# Tracing a nanobody against a Victivallis head-tail joining protein

The target was the head-tail joining protein from Victivallis, possibly one domain of it: MDPAEFELVLRELIADRPTAFSYRGAEYIAIRSRMDSEFLQGDYGYVSGYRFTLRAVLSDFGDETPKAGDLVNVGAETFRILDPVEIDSLGVGVLLHLGGRAN

The starting nanobody, numbered sequentially rather than by an antibody scheme, was: QVQLVETGGGLVQTGGSLRLSCKASGRTSIINSMGWFRQAPGKERDFVAKIWIPLDSTTYADSVKGRFTISRDNASNMVYLLMNNLKPEDTAVYYCAASLNSNRLAIDVSDFDYWGQGTQVTVSS

Predicted structure:
Amino acid sequence: MDPAEFELVLRELIADRPTAFSYRGAEYIAIRSRMDSEFLQGDYGYVSGYRFTLRAVLSDFGDETPKAGDLVNVGAETFRILDPVEIDSLGVGVLLHLGGRAN
Amino acid sequence: QVQLVETGGGLVQTGGSLRLSCKASGRTSIINSMGWFRQAPGKERDFVAKIWIPLDSTTYADSVKGRFTISRDNASNMVYLLMNNLKPEDTAVYYCAASLNSNRLAIDVSDFDYWGQGTQVTVSS
């Protein structure tokens, strides 16, 4: 799929069920997915308070690509971006793995 | 992919009011902001106001705060700019613009992807 076409498809998917979040003083939208702790297990154990993902359009961030260790706010809660920050093979989408304090 | 059409411009006396309208059509689900820019003769396009659609948050240029009101009708894909207490320095071509960028703070011309044809607003002394 051509990157430009993929971007428009991703934007439509986000627009269908948007989650707003803030990052470094700006607000954005993404697709939120809850990730089961079992789904994220290395040795089938729980990983670092990991709760969910945000999938967003990379170009929305300009030169400020989100990095592991950075903080985001979703609603009233603050989460830390965990490794890895994944950019898809077309360079269009970014997947942020979010963890917080213990459940 | 997205077409924008402005209406409502015209000639008005100082202190008067106008309401501009912008209709978006086409692939409108990907639009995250809609707003207005203006261009006076010999000047660059300047930001006027926008709505960030995810939460209907409004942003205004300092020069129009308190005088202009931007609003949106989601059902009709219409955005309006109500301009009150107009001054001669408000004379310009007003452009409707739409942005795919989801960043709420994006207000530069380069952040907007689709533009209308423009409508003239002239404020006489």

Every structure and binding outcome here was predicted by computation, with no experimental measurement behind it.

## 1. S29->T and W52->P

Together, S29->T and W52->P severely compromised predicted affinity relative to the starting design, the first template for comparison. In CDR1, S29 had only grazed target E12 and A15, while W52 in CDR2 had covered the target's strand at E27, Y28 and I29. The variant could not be placed reliably. Proline removes a broad aromatic surface and constrains the backbone, a plausible cause, though neither swap was tested alone.

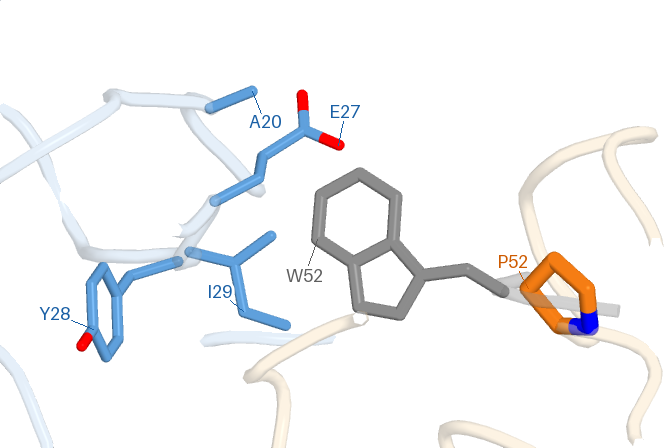
W52->P near target E27, Y28 and I29, with the old side chain gray, the new one orange and target residues blue. Dashes in these pictures mark polar contacts in a single prediction; the description keeps to bonds found in a majority of the models.

## 2. N101->S and L105->F

With N101->S and L105->F in place, the binder was predicted to bind far worse. These CDR3 residues had rested against target D60 and A26, respectively, and no dependable pose remained. Serine may have been too short or phenylalanine too bulky, but their effects could not be separated.

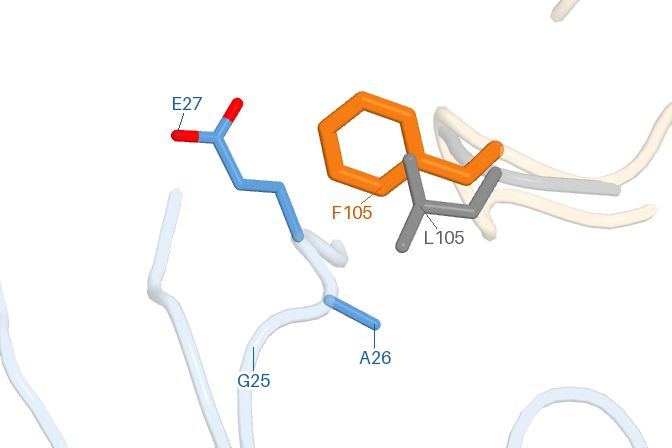
L105->F beside target G25, A26 and E27.

## 3. L100->R

L100->R appeared to improve modelled binding greatly, and the variant became the template. Leucine in CDR3 had leaned on target R11 and hydrogen-bonded to it through its backbone. Arginine kept this arrangement and added a salt bridge to E7 on the same helix, which apparently outweighed the like charge of R11 nearby. In CDR1, binder R27 gained a salt bridge to target E5, and I30 met target L8.

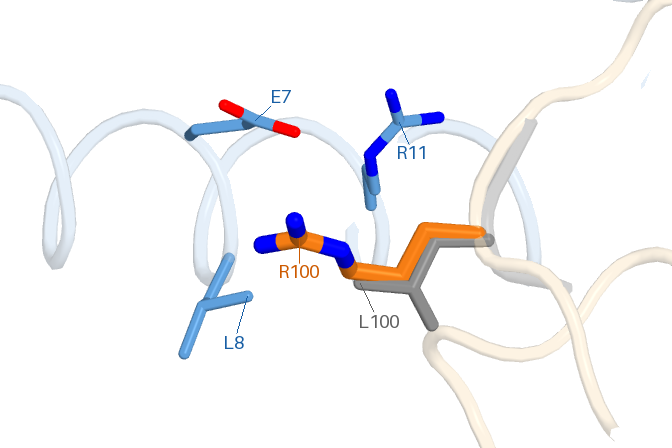
L100->R with target E7, L8 and R11.

## 4. S29->R

The S29->R substitution enhanced predicted affinity and was carried forward. Serine had merely brushed target R11, E12 and A15, whereas arginine formed a salt bridge with D16. A long, positive side chain probably suited this acidic helix.

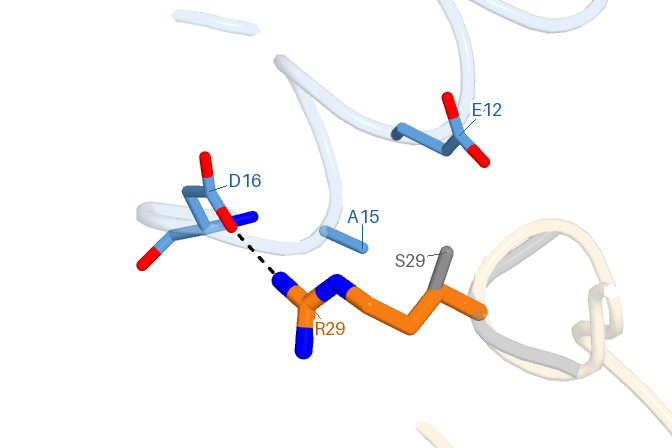
S29->R with target E12, A15 and D16.

## 5. R27->V and N101->Y

What R27->V and N101->Y did to computed binding was weaken it sharply. Binder R27 had paired with target E5 and E12 and lain against L8 and E12, while N101 had adjoined target D60. The variant had no convincing pose. Valine cannot form salt bridges, but the bulky tyrosine could also have been responsible.

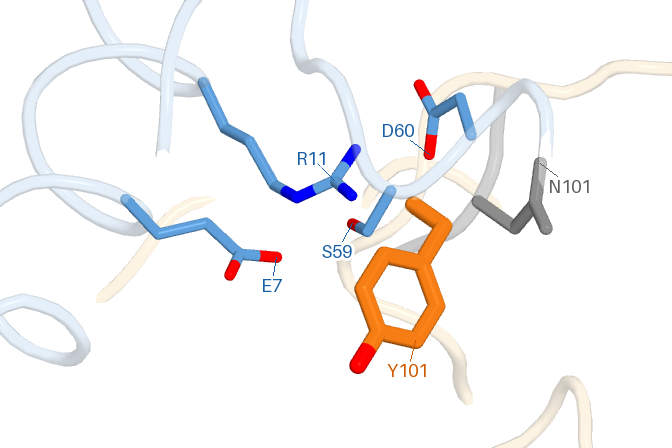
N101->Y among target E7, R11, S59 and D60.

## 6. R100->G

Against the target, the R100->G variant performed far worse than the template in prediction. Glycine retained the backbone hydrogen bond to target R11 but gave up the packing there and the E7 salt bridge. New contacts between binder R29 and target E12 did not compensate. The side chain evidently mattered, with leucine supplying packing and arginine adding a useful charge.

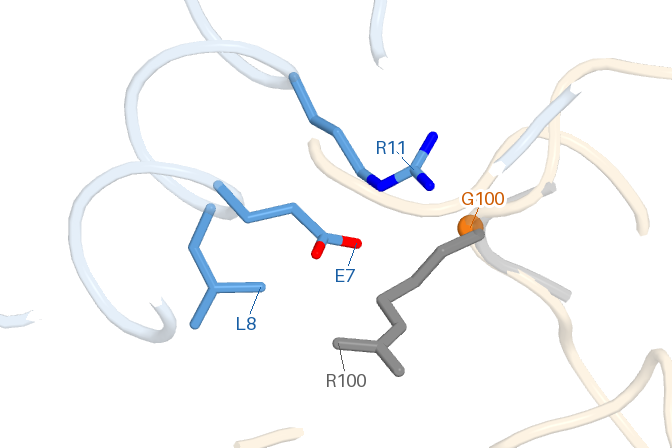
R100->G with target E7, L8 and R11.

## 7. S102->T and L105->N

The S102->T and L105->N pair boosted predicted affinity and entered the template. Threonine preserved serine's hydrogen bonds to target D60 and its packing against I29. It also reached target I14, plausibly through its extra methyl group, and its hydrogen bond to I29 now ran backbone to backbone. N105 stayed against target A26 and added a hydrogen bond to the E27 backbone.

The gain came although binder W52 slipped off target E27 and Y28, and binder R27 lost its packing against E12. Neither swap could be credited alone.

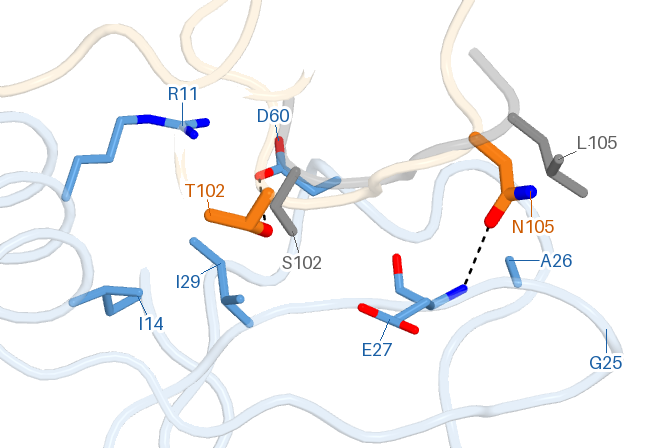
S102->T and L105->N with target I14, A26, E27, I29 and D60.

## 8. R104->K

With R104->K in place, the binder was expected to bind far more weakly. Like arginine, lysine lay against target E27, formed a salt bridge with it and hydrogen-bonded backbone to backbone. Elsewhere, binder T102 lost target I14, while binder P54 met target I29. These modest shifts did not explain so large a drop.

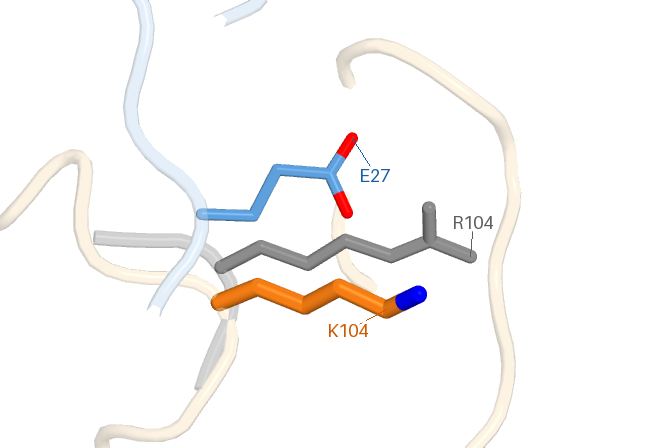
R104->K beside target E27.

## 9. R104->V

R104->V appeared to impair modelled binding heavily. Valine kept the backbone hydrogen bond and packing at target E27 but lost the salt bridge, and binder R27 lost its own to target E5. Since lysine had also fared poorly, charge alone seemed insufficient; arginine's reach or flat guanidinium group may have mattered.

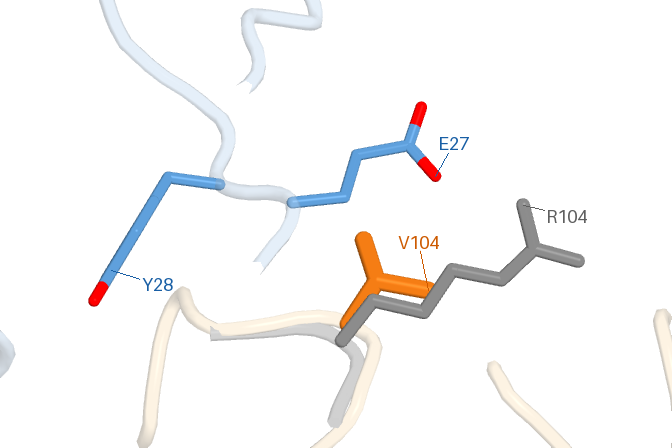
R104->V beside target E27 and Y28.

## 10. I30->K

The I30->K substitution greatly reduced predicted affinity. Isoleucine had nestled against target L8, R11 and E12, and with lysine no trustworthy pose emerged. Despite the nearby acids, this spot probably needed a branched hydrophobic group, and lysine would also have brought positive charge close to R11.

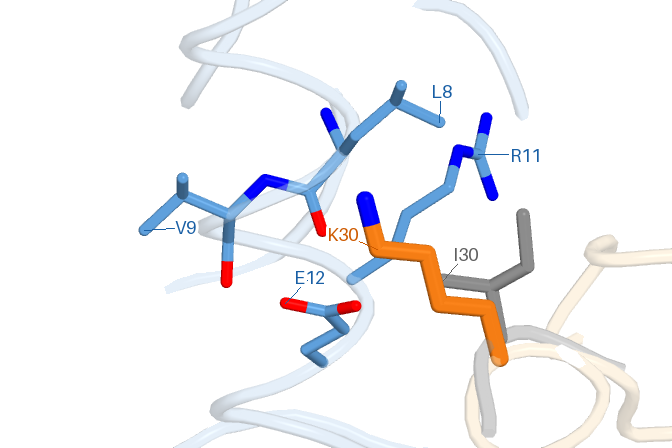
I30->K laid onto the earlier design's pose, with target L8, V9, R11 and E12.

## 11. R27->K and T102->R

The computed effect of R27->K and T102->R was to weaken binding drastically, leaving the pose uncertain. Binder R27 had bridged to target E5 and E12, and T102 had sat among target I14, I29 and D60. Arginine may have overfilled that small space, though lysine's different geometry at position 27 could have contributed.

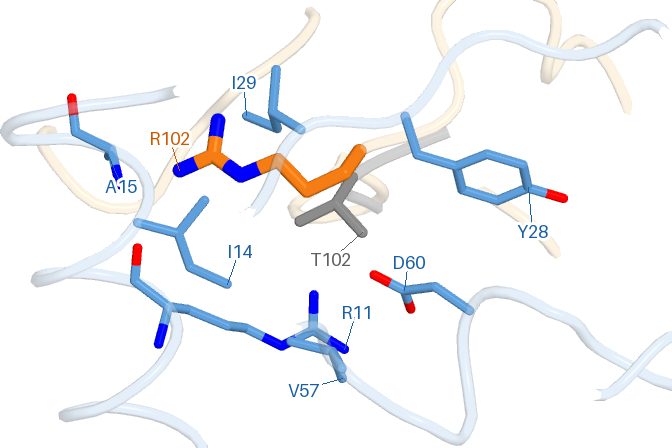
T102->R laid onto the earlier design's pose, with target I14, I29, V57 and D60.

## 12. N101->Y

The N101->Y variant was predicted to perform far worse than the template. Tyrosine touched target S59 instead of D60. Binder T102 lost target I14 and its backbone bond to I29, and N105 lost its bond to the target E27 backbone. Packing gained elsewhere did not offset this, suggesting that the ring unsettled CDR3. This swap might therefore have sufficed for the loss in step 5.

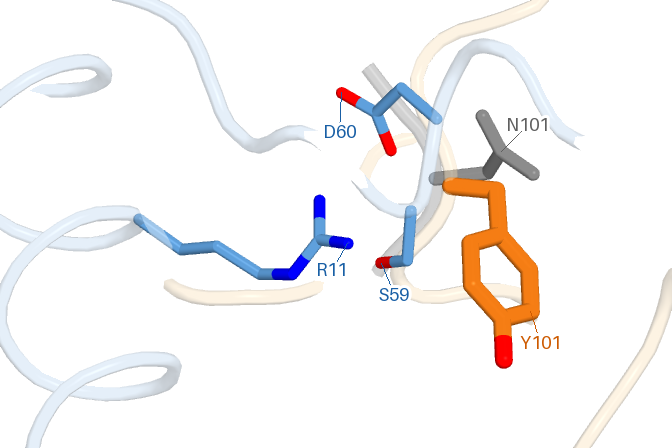
N101->Y with target R11, S59 and D60.

## 13. L55->A and N103->S

The L55->A and N103->S mutations left predicted affinity about the same, and the template was retained. L55 in CDR2 had only skimmed target E27, and alanine made no lasting contact. Serine kept asparagine's contact with target Y28 and added a hydrogen bond to the E27 backbone, while binder P54 met target I29. Both positions seemed tolerant, although opposing effects could have cancelled.

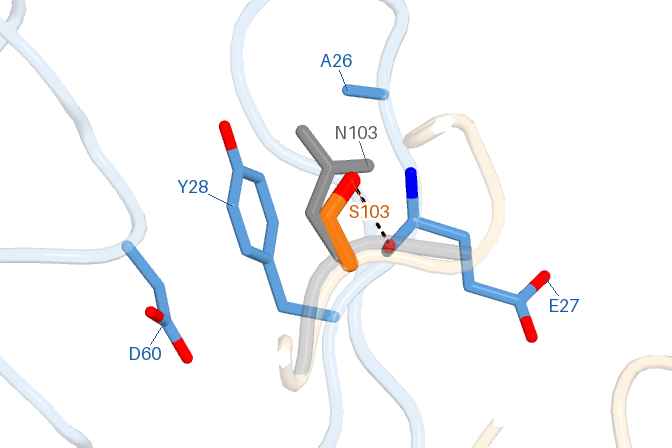
N103->S with target A26, E27, Y28 and D60.

## 14. T102->Y

With T102->Y, the binder was modelled as binding much worse and could not be positioned with confidence. Threonine had fitted against target I14 and I29 while hydrogen-bonding to I29 and D60. Tyrosine also carries a hydroxyl, but at the end of a ring that was probably too large for this site.

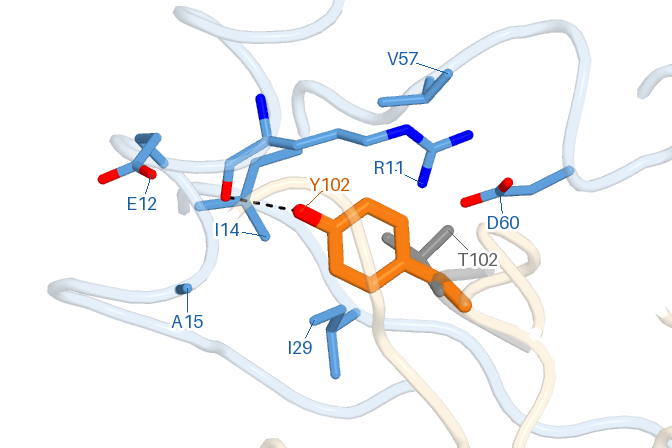
T102->Y among target I14, I29, V57 and D60.

## 15. T102->N

T102->N appeared to impair predicted binding severely, with no reliable pose. Asparagine is only a little larger than threonine, but its amide may have neither reproduced the hydroxyl's bond to target D60 nor suited hydrophobic I14 and I29. The site seemed to call for a short, hydroxyl-bearing side chain.

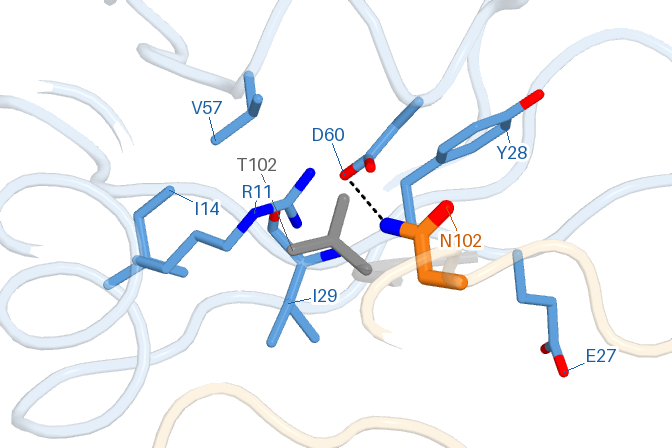
T102->N among target I14, I29, V57 and D60.

## 16. W52->I and N101->K

The W52->I and N101->K substitutions reduced predicted affinity markedly. Binder W52 had lain against target I29 and N101 against target D60, and the variant lacked a credible pose. Lysine might have paired with D60, but might equally have been repelled by target R11, while isoleucine offered less surface than tryptophan. The cause remained unresolved.

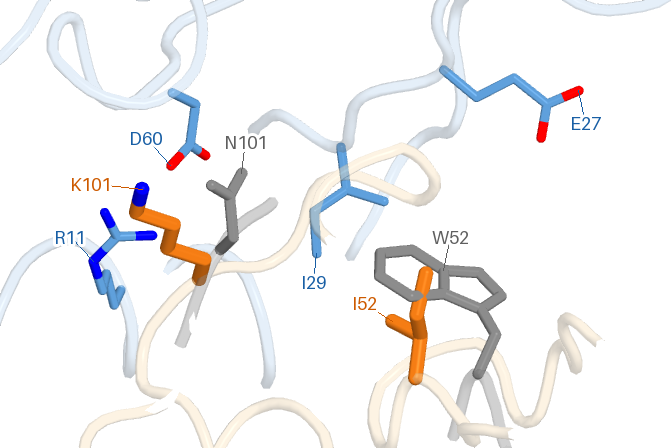
N101->K and W52->I with target R11, E27, I29 and D60.

## What the predictions favor

The best design was the template from step 7, carrying S29->R, L100->R, S102->T and L105->N. It had a confidently modelled interface and was predicted to bind far better than the start.

Its sequence was: QVQLVETGGGLVQTGGSLRLSCKASGRTRIINSMGWFRQAPGKERDFVAKIWIPLDSTTYADSVKGRFTISRDNASNMVYLLMNNLKPEDTAVYYCAASRNTNRNAIDVSDFDYWGQGTQVTVSS

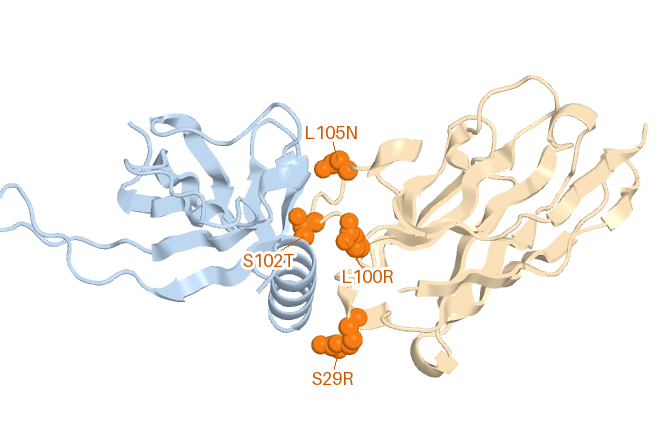
The whole final complex, with the target pale blue, the binder pale orange and side chains differing from the start as orange spheres.

Along the target's acidic helix, the predictions favored arginine at binder position 100 for E7, with R27 serving E5 and E12, and hydrophobic I30 against L8. Arginine also helped at binder position 29, although in the final model it rested against E12 without the D16 salt bridge.

Along the target's strand and at D60, they favored backbone hydrogen bonds from CDR3, a small hydroxyl-bearing residue at binder position 102 and arginine at 104 facing E27. Binder N101 adjoined D60, N105 bonded to the strand's edge and W52 covered I29, though the evidence for the last two came only from paired swaps. Binder positions 55 and 103 looked more forgiving.

The changes to avoid were lysine at binder position 30, glycine at 100, tyrosine at 101, tyrosine or asparagine at 102, and lysine or valine at 104. Positive charge was predicted to help only where the side chain's shape also seemed to fit.